The site to be bound was a largely helical surface where nonpolar side chains and glycines lay among acidic and basic residues, so a binder had to negotiate greasy and charged patches side by side. It belonged to the hemoglobin-like flavoprotein fused to a Roadblock/LC7 domain from Methylacidiphilum, and the binder was an antibody Fv. All structures and binding changes described here were computed, and none was checked by measurement.

Target sequence: MTQERIKLIQKSWLYVMDKADEAGRLFYKRLFEVEPNVRSLFKENIEKQGKKLIDVINWIVLNLQDIDTVFGGAKELARRHVRYGVQVEHYPLVGHTLIWTLGNIIGKEWTKELEQAWTEAYEALSQVMIEEHKKGQ

Starting Fv: VH: EVQLQQSGAELVRAGSSVKMSCKASGYTFTDNSMNWVKQRPGQGLEWIGYIGPGDGITKYNEKFKGKTTLTVDKSSSTAYMQLRSLTSEDSAVYFCARIPLFDFEDDEIYWGQGTTLTVSS VL: DIQMTQTTSSLSASLGDRVTISCRASQDISKFLNWYQQKPDGTVSLLIYYTSNLASGVPSRFSGSGSGTDYSLTISNLEQEDIATYFCQQALSTPLTFGGGTKLEIK

A model of the two together, with the target as the first chain:
Amino acid sequence: MTQERIKLIQKSWLYVMDKADEAGRLFYKRLFEVEPNVRSLFKENIEKQGKKLIDVINWIVLNLQDIDTVFGGAKELARRHVRYGVQVEHYPLVGHTLIWTLGNIIGKEWTKELEQAWTEAYEALSQVMIEEHKKGQ
Amino acid sequence: EVQLQQSGAELVRAGSSVKMSCKASGYTFTDNSMNWVKQRPGQGLEWIGYIGPGDGITKYNEKFKGKTTLTVDKSSSTAYMQLRSLTSEDSAVYFCARIPLFDFEDDEIYWGQGTTLTVSS
Amino acid sequence: DIQMTQTTSSLSASLGDRVTISCRASQDISKFLNWYQQKPDGTVSLLIYYTSNLASGVPSRFSGSGSGTDYSLTISNLEQEDIATYFCQQALSTPLTFGGGTKLEIK
Repeated sequence: MTQERIKLIQKSWLYVMDKADEAGRLFYKRLFEVEPNVRSLFKENIEKQGKKLIDVINWIVLNLQDIDTVFGGAKELARRHVRYGVQVEHYPLVGHTLIWTLGNIIGKEWTKELEQAWTEAYEALSQVMIEEHKKGQ
Repeated sequence: EVQLQQSGAELVRAGSSVKMSCKASGYTFTDNSMNWVKQRPGQGLEWIGYIGPGDGITKYNEKFKGKTTLTVDKSSSTAYMQLRSLTSEDSAVYFCARIPLFDFEDDEIYWGQGTTLTVSS
Repeated sequence: DIQMTQTTSSLSASLGDRVTISCRASQDISKFLNWYQQKPDGTVSLLIYYTSNLASGVPSRFSGSGSGTDYSLTISNLEQEDIATYFCQQALSTPLTFGGGTKLEIK
């Protein structure tokens, strides 16, 4: 991750935070449309789940300059996900849904460069989580 | 009901080492970081560091590097903190605390009861 | 490192009062802030997480608010059991840091 891509992500994220409630709802609505079977993995109502998602992403975005800490947190989350029944194939699903959601929320300011930056960040994060998932079987 | 049960009070001489424990129950020990916090009498709280019990990875406050070693025993769900080269500045109550790194919208933060360390000259 | 400041170290109030405890961060912490209660016996417990969420089992007379660098804890209708020291803690980045604490006493 280049510092330029980190700053692009952080700047674009400000648009999402202005519409945080909408972004969280849109993410889970889309996720359950694409893959209804994952609904059983979520204990909270959608509004609460959306808020939790946005707050986790916000923390990650704010800490991108300290990537080792972000990866440490991601490993913790991955270990818990295994116990909740999350599968390796769920990580690409979440990534595609997230990128789609960001594009819809950000709108006109969403560019191919920004899509590539967010995709790179998510793939790096999910790879760490997938590796941890495979160890914790 | 999550519990963090810490070892008993310690009275030790300056220059020696001490190792205190924090036994966790009521949750999956490997799911969350175990943090350690120092409180001197009449003073605030200082974060010492954390250890990820699943991977053993530690992060220390720079102030405590060289002073402390954090370890875990997964089979007993117990975290340990060793303090070396003790001085009177190390006299304090030490807490273990379960504070998740990643899920800040969760009220799953729990503290142990504290271990009092007194360092005599 | 992010410094957390609670300028009021000690506060006296009467039963039934509304009290507010302030906490300031040296930089924007984006609501990644927790409040803890430490009872006179030394027991520490979570009161408020992520600025305004009430932890399970905590009475509704406790509330939290704030954004950016400025945060507060409010206790409405003060009760005897609220005698404690209150700490804020930022959860944005390591090292995790705490305010100096505000000791609340009943007149």

Numbering is sequential along each chain. Binder residues are marked VH or VL, and unmarked residues belong to the target. Each variant was built from, and compared with, the best design so far, called the template.

## Variant 1

VH G54->S / VH F102->T replaced a glycine that grazed R79 and a CDR-H3 ring that lay against V56, W59, I60, G73, A74 and L77. What the pair produced was tighter predicted binding, and it became the template.

VH T102 covered only W59 and G73 but hydrogen-bonded to E76 and R80, while VH S54 brushed R79 and E132. The polar bonds may have repaid the lost packing, though neither mutation was tested alone.

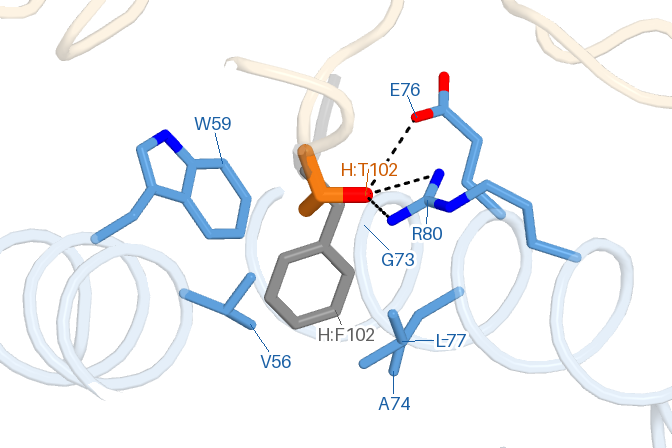
VH F102->T near W59, G73, E76 and R80, with the old side chain gray, the new one orange and target residues blue. Here and below, any dashes link polar atoms that lie close in one sampled model; the text follows the consensus of the predictions, so the two can differ.

## Variant 2

VH S54->T / VL Y50->F changed that peripheral serine and a tyrosine that both touched and hydrogen-bonded to D55. The pair was expected to leave binding as it was, and the template stayed.

VH T54 remained peripheral. VL F50 still rested on D55 without the hydrogen bond, suggesting that the hydroxyl contributed little.

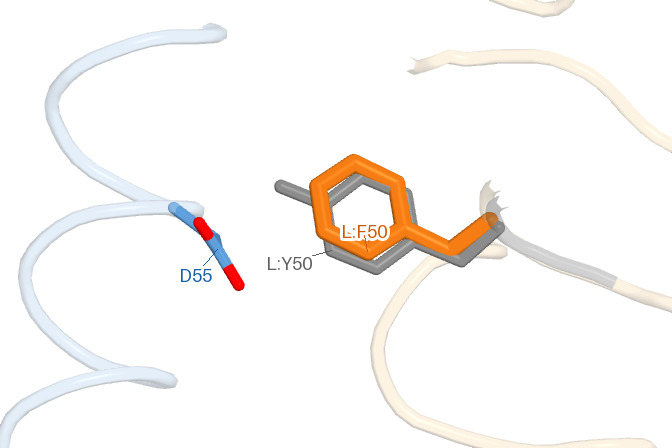
VL Y50->F beside target D55.

## Variant 3

VH T28->I / VH T102->M replaced one threonine with no stable contact in the template and another bonded to E76 and R80. On a quick computed pass, the pair seemed to help binding, and both were carried forward.

VH I28 reached R83, and VH M102 traded the hydrogen bonds for packing across V56, W59, I60 and G73. Flexible methionine may fit this nonpolar patch well, but either mutation could have supplied the gain.

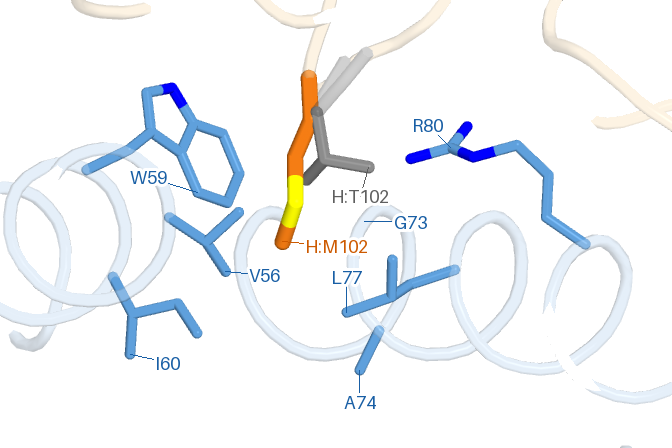
VH T102->M among target V56, W59, I60 and G73.

## Variant 4

VH I99->L altered a CDR-H3 residue with no lasting target contact. The predicted verdict was worsened binding, so isoleucine stayed.

Leucine made no stable contact either. Elsewhere some packing was gained, and VH D31 lost its backbone hydrogen bond to R79. These shifts did not clearly explain the result, although different branching might have disturbed the loop.

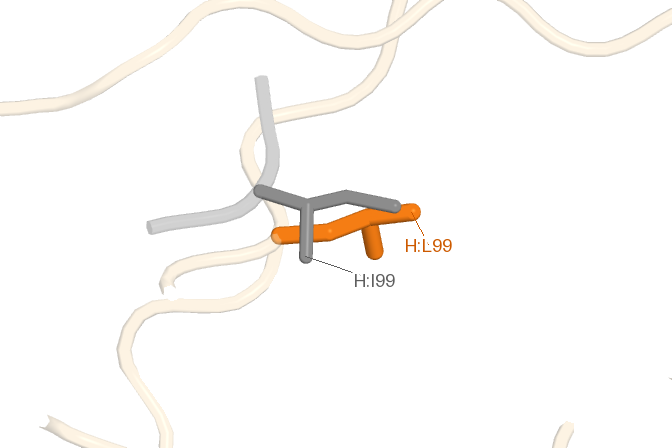
VH I99->L, with no target residue close enough to draw.

## Variant 5

VH N32->D put a charge on a residue that skimmed E76 and R80. The short version was likely no change in predicted binding, and the template stood.

The aspartate formed a salt bridge with R80 but also approached acidic E76, so attraction and repulsion plausibly cancelled.

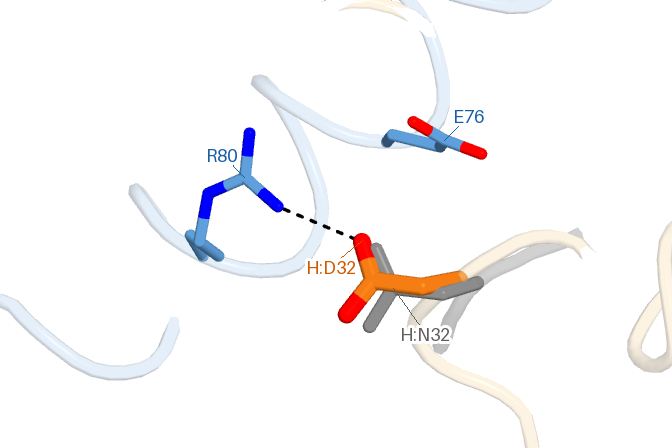
VH N32->D near target E76 and R80.

## Variant 6

VH L101->P / VH F104->Y replaced a leucine lying over G72, G73 and E76, with a backbone hydrogen bond to E76, and a ring resting on D55, V56 and W59. Modelled binding afterward was sharply reduced, and the pair was dropped.

Proline, which has no backbone NH, touched W59, G73 and E76 but lost the bond. The tyrosine held no stable contact. Either loss could have been costly.

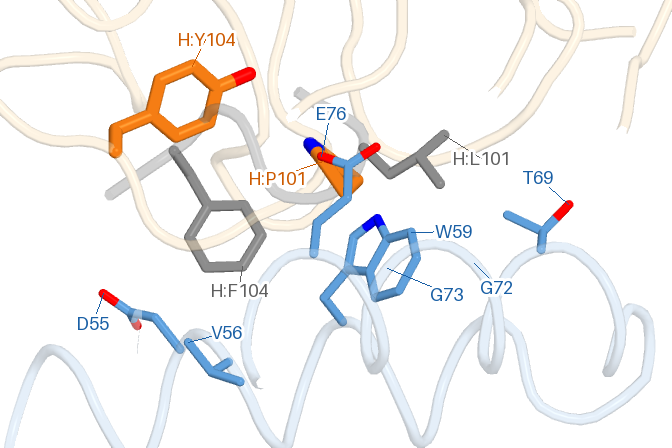
VH L101->P / VH F104->Y near target D55, V56, W59, G73 and E76.

## Variant 7

VH D31->N / VH P100->A changed an aspartate with a salt bridge to R83 and a backbone hydrogen bond to R79, plus a proline that grazed E76. What this produced was much weaker predicted binding, and neither was kept.

VH N31 merely leaned on R79, and VH A100 still grazed E76. Losing the charge may have hurt, as may loosening CDR-H3, where VH L101 and VH M102 both shed packing.

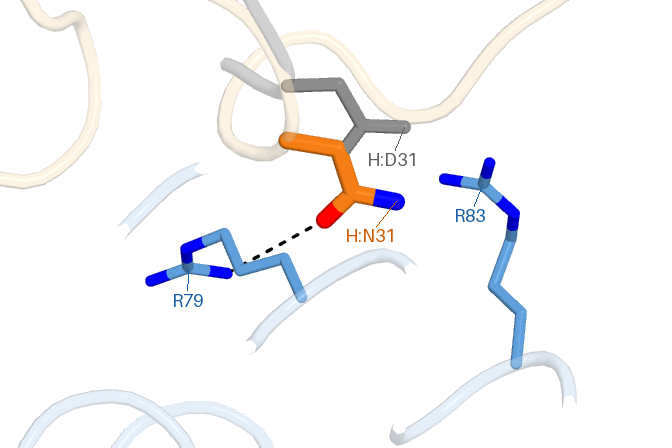
VH D31->N beside target R79 and R83.

## Variant 8

VH E105->L replaced a glutamate in only glancing contact with K52, V56 and R80. It was expected to improve binding, and it joined the template.

Leucine settled against V56 and R80, while VH M102 reached L77 and VH D106 formed a salt bridge with R80. This lone mutation probably worked by extending the nonpolar contact, since even arginine offers a hydrocarbon stem to lie against.

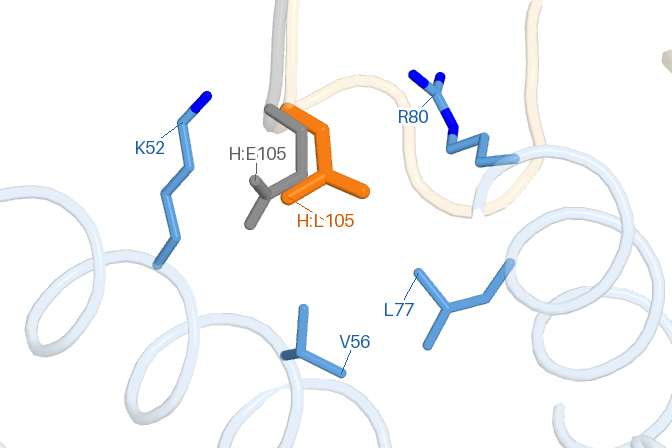
VH E105->L among target K52, V56, L77 and R80.

## Variant 9

VL F32->S / VL T94->L changed a ring that lay against W59 and a threonine that brushed D66. Computed binding afterward was greatly reduced, so the template stayed.

VL S32 lost hold of W59. VL L94 met T69, but VH K59 lost its hydrogen bond there. Removing the tryptophan's aromatic partner was a plausible cause, though not an isolated one.

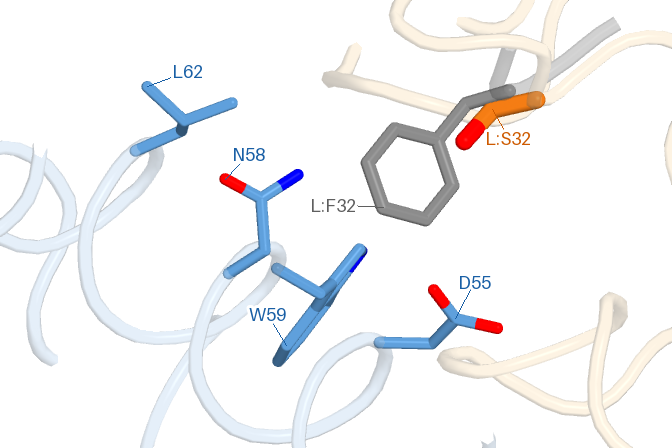
VL F32->S near target N58, W59 and L62.

## Variant 10

VH D31->Y / VL L92->F replaced the acidic partner of R83 and a leucine that touched L62 and made a backbone hydrogen bond to N63. The predicted verdict was worsened binding, and the pair was discarded.

VL F92 preserved both contacts. VH Y31 kept the backbone bond to R79 and lay along that arginine, but the salt bridge was gone, which may explain the decline.

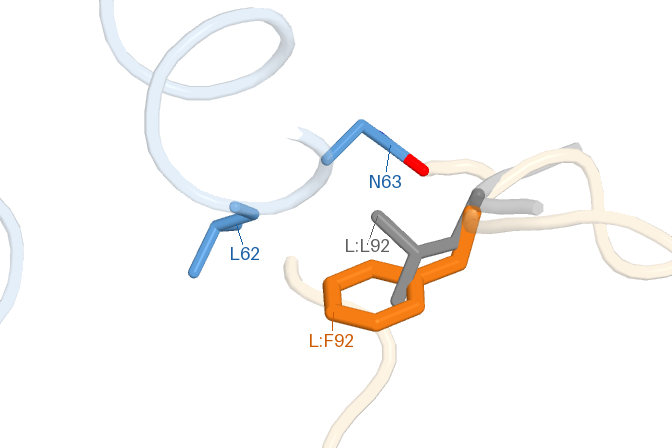
VL L92->F beside target L62 and N63.

## Variant 11

VH S54->R lengthened a residue that scarcely reached R79 and E132. In short, the prediction was likely no change in binding, and serine stayed.

Arginine bridged to E132 but also pressed against positively charged R79, so the new attraction probably came with an offsetting cost.

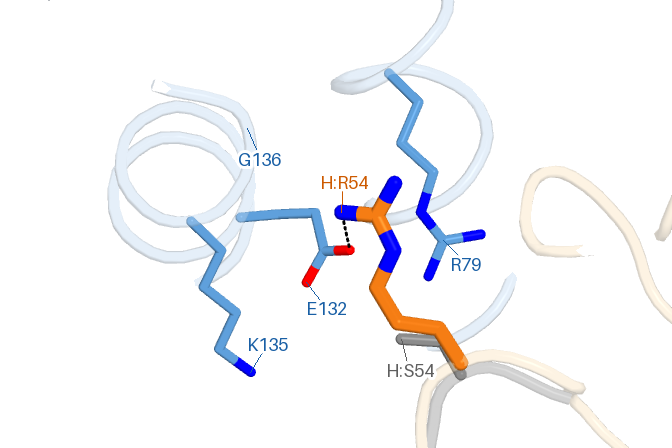
VH S54->R near target R79 and E132.

## Variant 12

VH L105->A / VL S30->N changed the leucine on V56 and R80 and a serine hydrogen-bonded to N58. Predicted binding afterward was reduced, and the template held.

Alanine only grazed K52, while asparagine exchanged the N58 bond for contact with L62. The result fitted a need for nonpolar bulk at VH 105, though the VL mutation may have contributed.

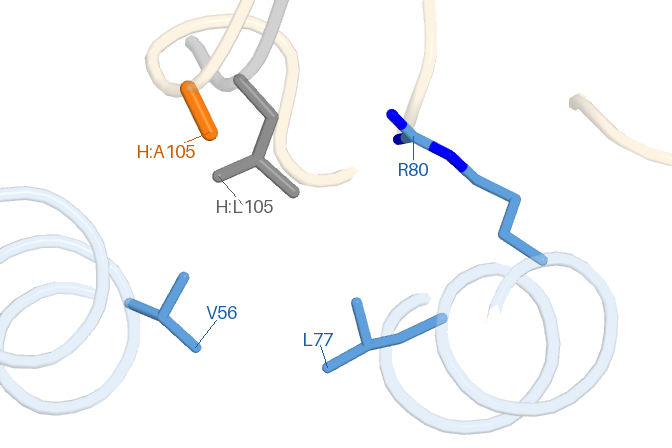
VH L105->A near target V56, L77 and R80.

## Variant 13

VL S30->Q changed the same partner of N58, this time alone. What it produced was essentially unaltered predicted binding, and it was not adopted.

Glutamine kept the N58 bond and added contact with L62, while VH K59 lost its bond to T69. These small changes may have balanced.

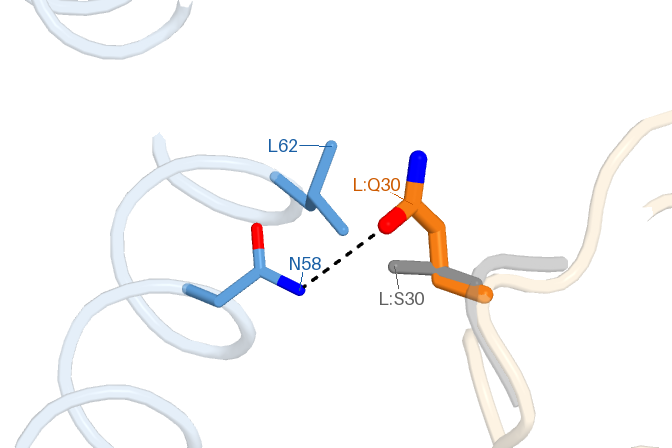
VL S30->Q beside target N58 and L62.

## Variant 14

VH N32->K / VH F104->V replaced an asparagine that skimmed E76 and the ring on D55, V56 and W59. The pair was expected to weaken binding and was dropped.

Lysine brought positive charge near R80, valine hardly reached W59, and neighboring VH L105 came off V56 and R80. Repulsion and lost packing were both credible causes.

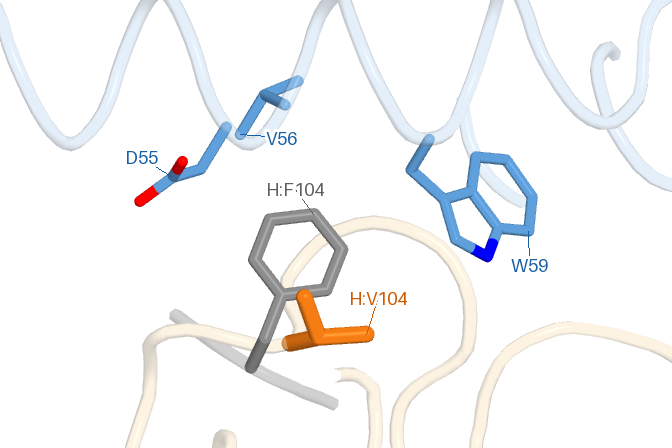
VH F104->V near target D55, V56 and W59.

## Variant 15

VH D31->L / VL L92->F again changed the aspartate paired with R83 and the leucine at L62 and N63. On a quick computed pass, this seemed to hurt binding badly, and the template stayed.

VL F92 retained the old contacts, and VH L31 held R79 without the R83 bridge. Only VH 31 differed from variant 10, so leucine apparently suited it even less than tyrosine, for reasons the contacts left unclear.

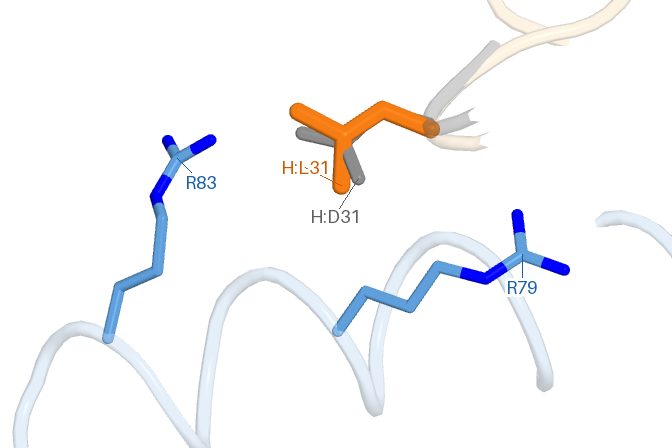
VH D31->L beside target R79 and R83.

## Variant 16

VH N32->D returned, now on the template carrying VH L105, where the asparagine brushed only E76. The short version was likely no change in modelled binding, so asparagine remained.

Aspartate again bridged to R80 while sitting near E76, and VH L105 and VH D106 lost their R80 contacts. The arginine seemed simply to have switched partners.

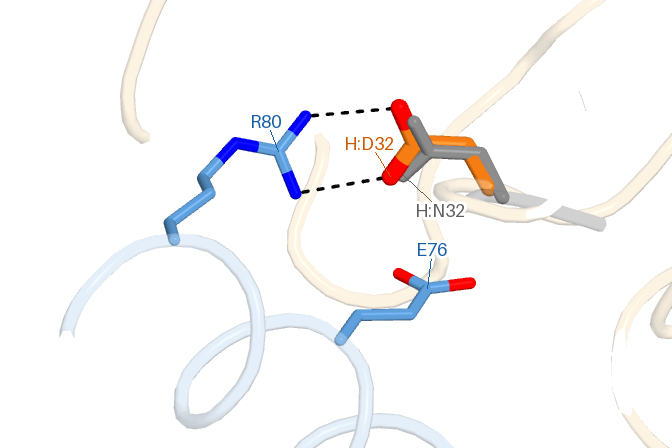
VH N32->D with target E76 and R80.

## Variant 17

VH L101->Y / VH F104->I replaced the leucine spanning W59, G72, G73 and E76 and the ring on D55, V56 and W59. Predicted binding afterward was reduced, and neither was kept.

Tyrosine preserved the leucine's contacts, including the backbone bond. Isoleucine missed W59, and VH L105 lost V56, which pointed toward VH 104 without isolating it.

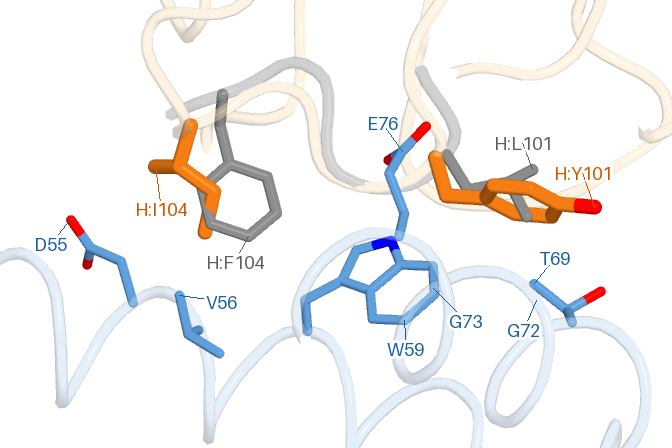
VH L101->Y / VH F104->I near target V56, W59, G73 and E76.

## The resulting design

The best design was variant 8, carrying VH T28->I / VH G54->S / VH F102->M / VH E105->L with VL unchanged. It was predicted to bind far better than the start, with a confidently modelled interface.

Final Fv: VH: EVQLQQSGAELVRAGSSVKMSCKASGYIFTDNSMNWVKQRPGQGLEWIGYIGPSDGITKYNEKFKGKTTLTVDKSSSTAYMQLRSLTSEDSAVYFCARIPLMDFLDDEIYWGQGTTLTVSS VL: DIQMTQTTSSLSASLGDRVTISCRASQDISKFLNWYQQKPDGTVSLLIYYTSNLASGVPSRFSGSGSGTDYSLTISNLEQEDIATYFCQQALSTPLTFGGGTKLEIK

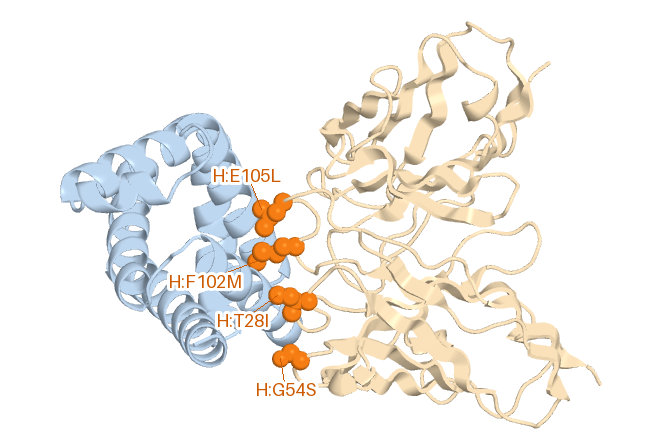
The whole final complex, with the target pale blue, the binder pale orange and side chains that differ from the start as orange spheres.

## What this target wants

The predictions favored a nonpolar CDR-H3 over V56, W59, I60, G73 and L77. That meant leucine at VH 101 with its backbone bond to E76, methionine at VH 102, phenylalanine at VH 104 and leucine at VH 105, the only gain traced to a single mutation. VL F32 gave W59 another aromatic partner. Around this core, they favored an acid at VH 31 facing R83, accompanied by salt bridges from VH D106 to R80, VH D55 to K75 and VH K59 to D66.

They disfavored variants that removed the VH 31 charge, replaced either phenylalanine, shrank VH 105 or altered VH 99 to 101, although most of that evidence came from paired mutations. New salt bridges brought no predicted benefit where the added charge also sat beside a like charge on the target.